# Editing a nanobody against an archaeal IF5A protein

The target is an archaeal translation elongation factor IF5A C-terminal domain-containing protein, possibly just one domain of it: MASASDLKKGSYFIHNNEPVRVIRKEVVVYGTHSHSKLKLFIQGLTEKGERNINLHHTDKVDIVEIIRKVGQVISKNDKVQIMDNVSYETLDANAPEEILNELNEGDLVTFVDFNGNVQIIDKRES

The starting binder is a 120-residue nanobody: QVQLQESGGGSVQAGGSLRLSCVASGSIISNYDVDWYRQAPGKQRELVAGIDFLWIKNYGDFVKGRFTISRDNAKNTVYLQMDSLKPEDTAVYYCAALDVTDPSADEYYWGHGTQVTVSS

Numbering runs sequentially along each chain, without an antibody scheme. The target site combines strand residues such as Tyr12, Arg21, Gln43 and Ile121, a helix carrying Glu98 and Ile99, and loops bearing Lys8, Lys9 and Arg68.

All structures and effects on binding here are computed, and none has been tested experimentally. Each step edits the parent, the best design so far.

## Around the target's Arg68 and Gln43

We begin with S30D in CDR1, where Ser30 hydrogen-bonds through its backbone to the target's Arg68. Does the edit compromise binding? Yes, severely, the prediction says, and we keep the parent. The variant finds no reliable pose, perhaps because it brings a negative charge close to the target's Asp122.

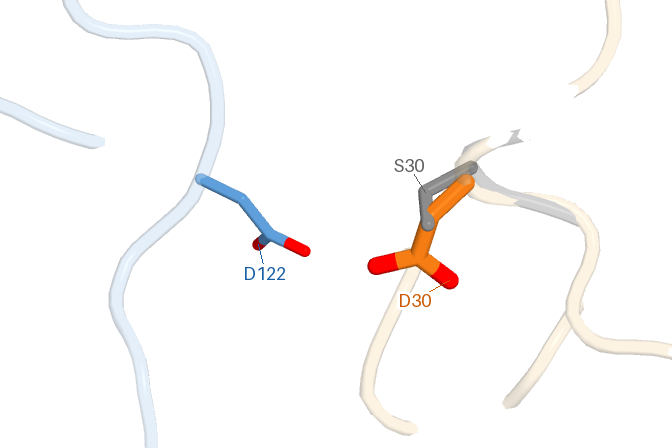
S30D laid onto the parent's pose near Asp122, with the old side chain gray, the new one orange and the target blue. Throughout, dashed lines are the polar contacts of just the one model drawn; only those that persist from model to model count as bonds in the text.

In CDR2, Ile56 rests against the target's Gln43 and Leu45. True or false: I56L would outperform the parent? True, as modeled, and it becomes the parent. Leu56 keeps both contacts and adds the target's Arg21, though the binder's Phe53 leaves the target's Tyr12. Leucine branches farther from the backbone than isoleucine, which probably suits this surface.

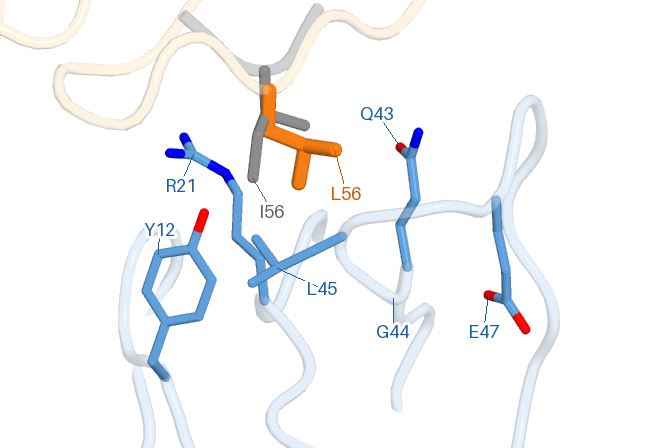
I56L among the target's Tyr12, Arg21, Gln43 and Leu45.

Now take I29N with N58T. Ile29 has no lasting contact, while Asn58 lies against the target's Ile23. Would you expect the pair to improve or spoil binding? It is predicted to improve it, and both edits stay. Thr58 retains Ile23 and hydrogen-bonds to the target's Gln43. Asn29 only grazes the target's Asp122, but neighboring Ser30 gains hydrogen bonds to that residue and Ile121. These gains seem to outweigh CDR3's lost backbone bonds to the target's Lys8 and packing on Lys9, though we cannot divide the credit between the edits.

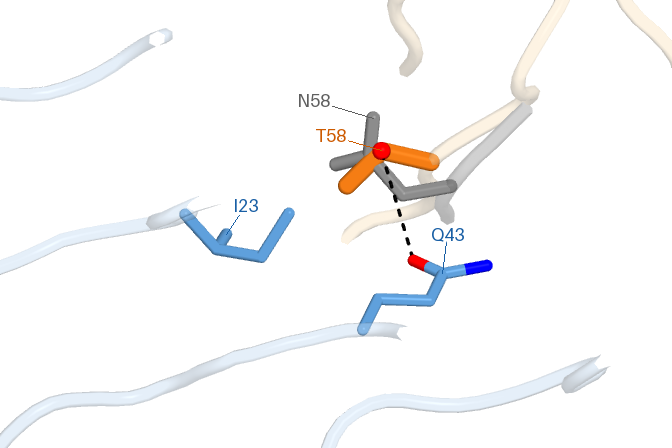
N58T beside the target's Ile23 and Gln43.

Trp55 covers the target's Pro96, Glu98, Ile99 and Ile121 and hydrogen-bonds to the Ile121 backbone, while Leu56 sits as we left it. How do W55L and L56R together alter the interaction? They greatly diminish it in the model, so the parent stands. No convincing pose emerges. Leucine lacks tryptophan's broad ring and hydrogen-bond donor, and arginine brings positive charge toward the target's Arg21; either could be responsible.

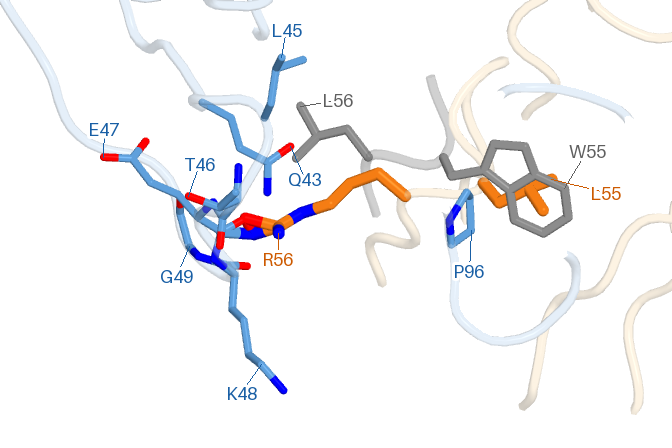
W55L and L56R with the target's Gln43, Leu45, Glu47 and Pro96.

## CDR3 and the surrounding polar contacts

The binder's Asn31 hydrogen-bonds to the target's Arg68, and its Tyr108 to the target's Lys9. Suppose I claim that N31D with Y108E makes a better binder. Do you agree? The prediction does, and we carry both forward. Each hydrogen bond becomes a salt bridge, so matching these positive charges is the likely benefit, though neither edit is tested alone. Elsewhere, Leu56 reaches the target's Tyr12, Thr58 settles against Gln43, and Tyr59 pairs backbones with Lys48. The binder's Asp61 also no longer sits close to the target's Glu50.

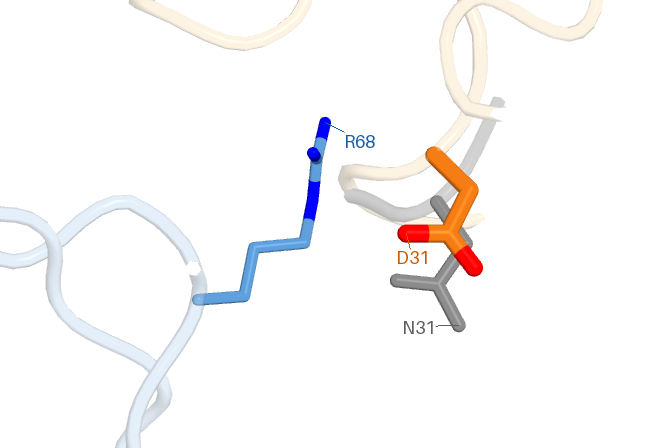
N31D next to the target's Arg68.

Next comes W55S with D102W. Trp55 still spans the target's Pro96, Glu98, Ile99 and Ile121, whereas Asp102 in CDR3 merely brushes Lys8. Is binding compromised? Yes, predicted binding falls sharply, and we discard the pair. The model cannot place this variant with confidence. Serine presumably leaves the patch under Trp55 uncovered, although the bulky newcomer at 102 may contribute.

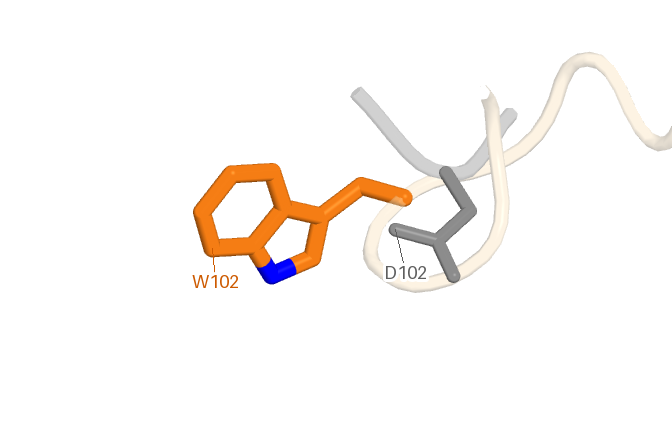
D102W laid onto the parent's pose, with no target residue close enough to draw.

Ala105 by now makes only glancing contact with the target's Lys8. Is it true that A105S would beat the parent? It is, by the computed comparison, and we adopt it. Ser105 hydrogen-bonds to Lys8, while Trp55 stops packing against the target's Ile121. The new bond comes from the backbone, and alanine made it in the starting design, so serine may help indirectly by favoring a suitable loop shape.

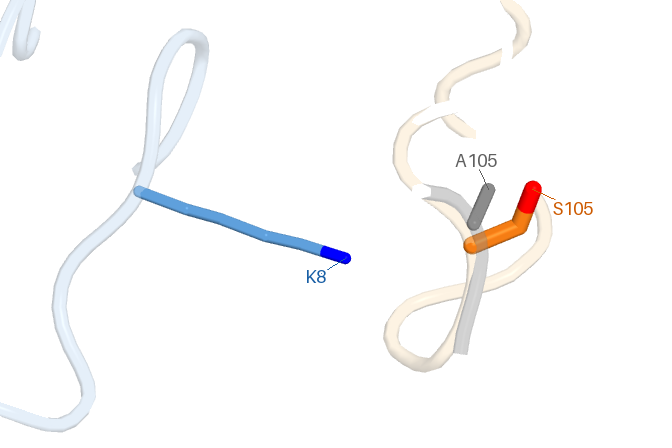
A105S beside the target's Lys8.

Back in CDR2, Tyr59 shares a backbone-to-backbone hydrogen bond with the target's Lys48. Does Y59L tend to help or hurt? Neither, it seems: predicted binding is about the same, and tyrosine stays. Leu59 makes the same bond, which suggests that the aromatic ring matters little here.

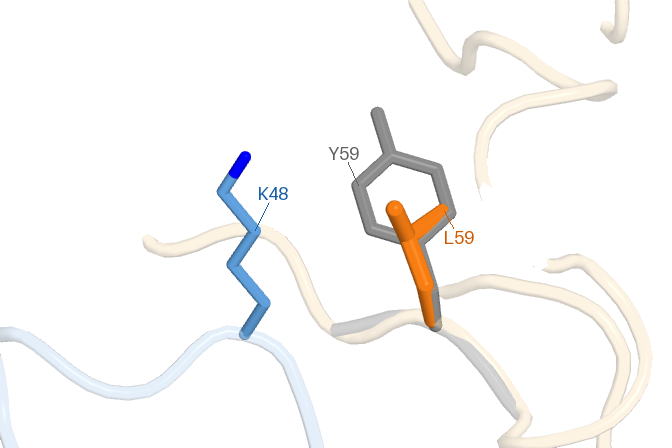
Y59L alongside the target's Lys48.

Asp106 in CDR3 forms a salt bridge with the target's Lys8. What does D106E do to the interaction? It leaves the modeled strength essentially unaltered, and the parent remains. Glu106 hardly reaches Lys8, so that salt bridge apparently contributes little.

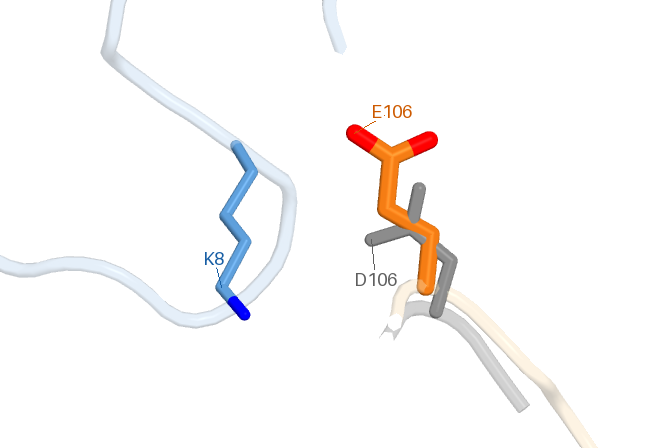
D106E near the target's Lys8.

## CDR2 and its neighbors in CDR1

Consider the same exchange at Asp52, which hydrogen-bonds to the target's Tyr12 and both packs against and salt-bridges Arg21. Agree or disagree: D52E binds better than the parent? Disagree; it is predicted to bind far worse, and aspartate stays. No dependable pose is found. The charge is unchanged, so the extra methylene probably pushes the carboxylate out of a position that serves both partners.

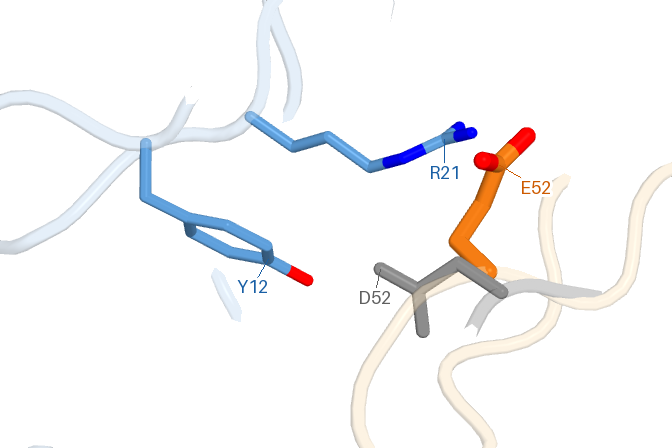
D52E laid onto the parent's pose with the target's Tyr12 and Arg21.

N29I and L56I restore two starting residues. Asn29 grazes the target's Asp122, and Leu56 contacts Tyr12, Arg21, Gln43 and Leu45. Can you tell me whether binding suffers? It suffers badly in the prediction, so neither edit is kept. Ile56 holds only Leu45, Ile29 makes no steady contact, and Ser30 loses its packing on Ile121 and its hold on Asp122. Phe53 gains the target's Tyr12 and Ile121, evidently without compensating. This fits leucine's earlier advantage, and hints that Asn29 helps position Ser30.

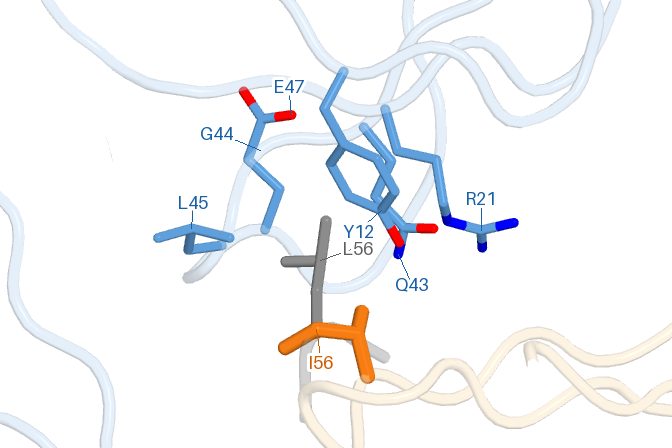
L56I among the target's Tyr12, Arg21, Gln43 and Leu45.

Now pair N29K with S30E. Beside the lightly touching Asn29, Ser30 makes backbone bonds to the target's Arg68 and Asp122 and packs against Ile121 and Asp122. True or false: this variant outperforms the parent? False; it is expected to underperform, and we set it aside. Lys29 leans on Asp122, and Glu30 gains a hydrogen bond to the target's Thr110 and a salt bridge to Arg124. But Glu30 also loses the backbone bond to Asp122 and brings a like charge near it, which may cost more than the additions repay.

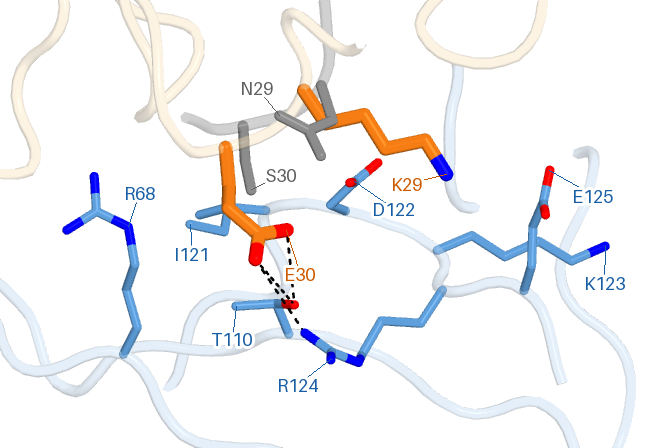
N29K and S30E near the target's Arg68, Thr110, Ile121, Asp122 and Arg124.

What about S30D with F53Y? Ser30 has the contacts just described, and Phe53 lies against the target's Ile66 and Arg68. Would binding improve or deteriorate? It deteriorates greatly in the model, and the parent holds. There is no trustworthy pose to inspect. S30D alone did the same in an earlier design, so we learn little about tyrosine at 53.

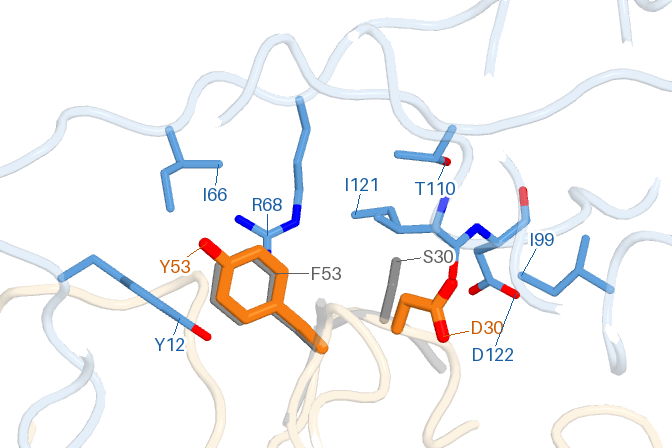
S30D and F53Y laid onto the parent's pose near the target's Ile66, Arg68, Ile121 and Asp122.

Trp55 covers the target's Pro96, Glu98 and Ile99 and bonds to the Ile121 backbone, while Leu56 retains its four partners. How do W55Y and L56V change the interaction? The computed interaction is much weaker, and we drop both. Tyr55 covers the same patch and touches Ile121, but lacks the hydrogen bond. Val56 reaches only the target's Leu45, and Tyr59 loses its backbone pairing with Lys48. Both the missing bond and the shorter side chain at 56 are plausible causes.

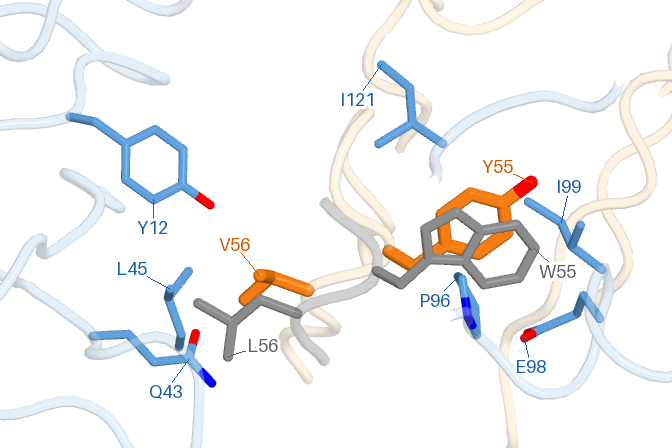
W55Y and L56V with the target's Gln43, Leu45, Pro96, Ile99 and Ile121.

Take F53E with D102E, where Phe53 rests on the target's Ile66 and Arg68 and Asp102 just skims Lys8. I claim this makes a better binder; do you agree? The prediction disagrees strongly, and the parent is unchanged. No credible pose appears. Trading a packed ring for a charge beside nonpolar Ile66 is the likelier cause, though D102E is not tested separately.

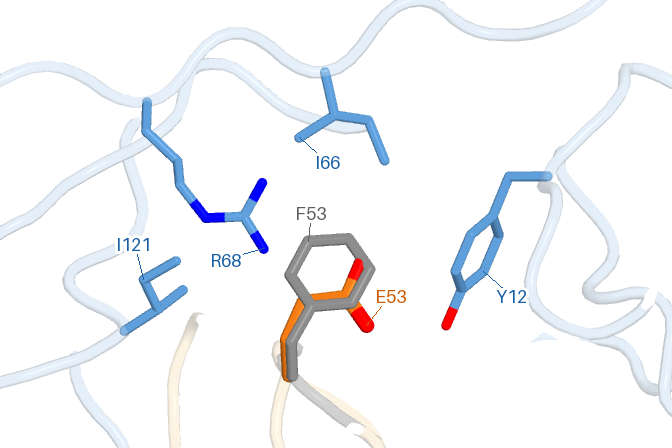
F53E laid onto the parent's pose near the target's Tyr12, Ile66, Arg68 and Ile121.

## The whole interface

The best design carries I29N, N31D, I56L, N58T, A105S and Y108E. It has a confidently modeled interface and is predicted to bind far better than the starting nanobody: QVQLQESGGGSVQAGGSLRLSCVASGSINSDYDVDWYRQAPGKQRELVAGIDFLWLKTYGDFVKGRFTISRDNAKNTVYLQMDSLKPEDTAVYYCAALDVTDPSSDEEYWGHGTQVTVSS

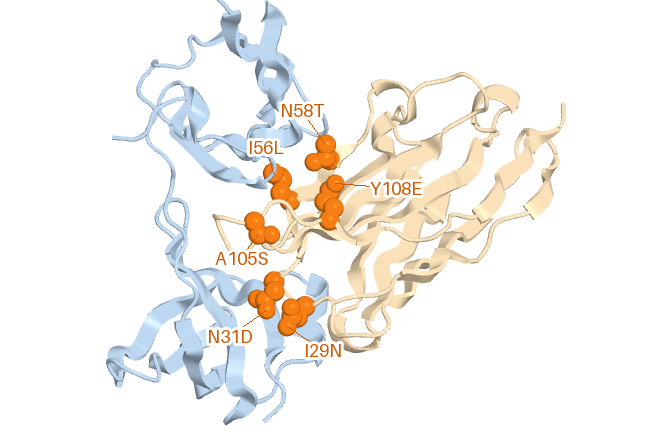
The final complex, with the target pale blue, the binder pale orange and side chains that differ from the start as orange spheres.

So what does this target want? The predictions favor a closely fitted CDR2. That means a short acid at 52 for the target's Tyr12 and Arg21, Phe53 against Ile66 and Arg68, Leu54 against Tyr12 and Phe114, and leucine at 56 spanning Tyr12 to Leu45. Tryptophan at 55 supplies both a broad ring and a bond to the target's Ile121 backbone, although every replacement for it came with a second edit.

Around that core, the predictions favor acids facing the target's positive charges: Asp31 at Arg68, Asp33 at Arg21, and Asp35 and Glu108 at Lys9. They also favor small polar residues at binder positions 30, 58 and 105, with asparagine at 29. Positions 59 and 106 each tolerate the one substitution tried.

The models argue against an acid at 30, near the target's Asp122, a longer acid at 52, and isoleucine at 56. With less certainty, they also discourage valine at 56, a charge at 53 or 56, and anything smaller than tryptophan at 55.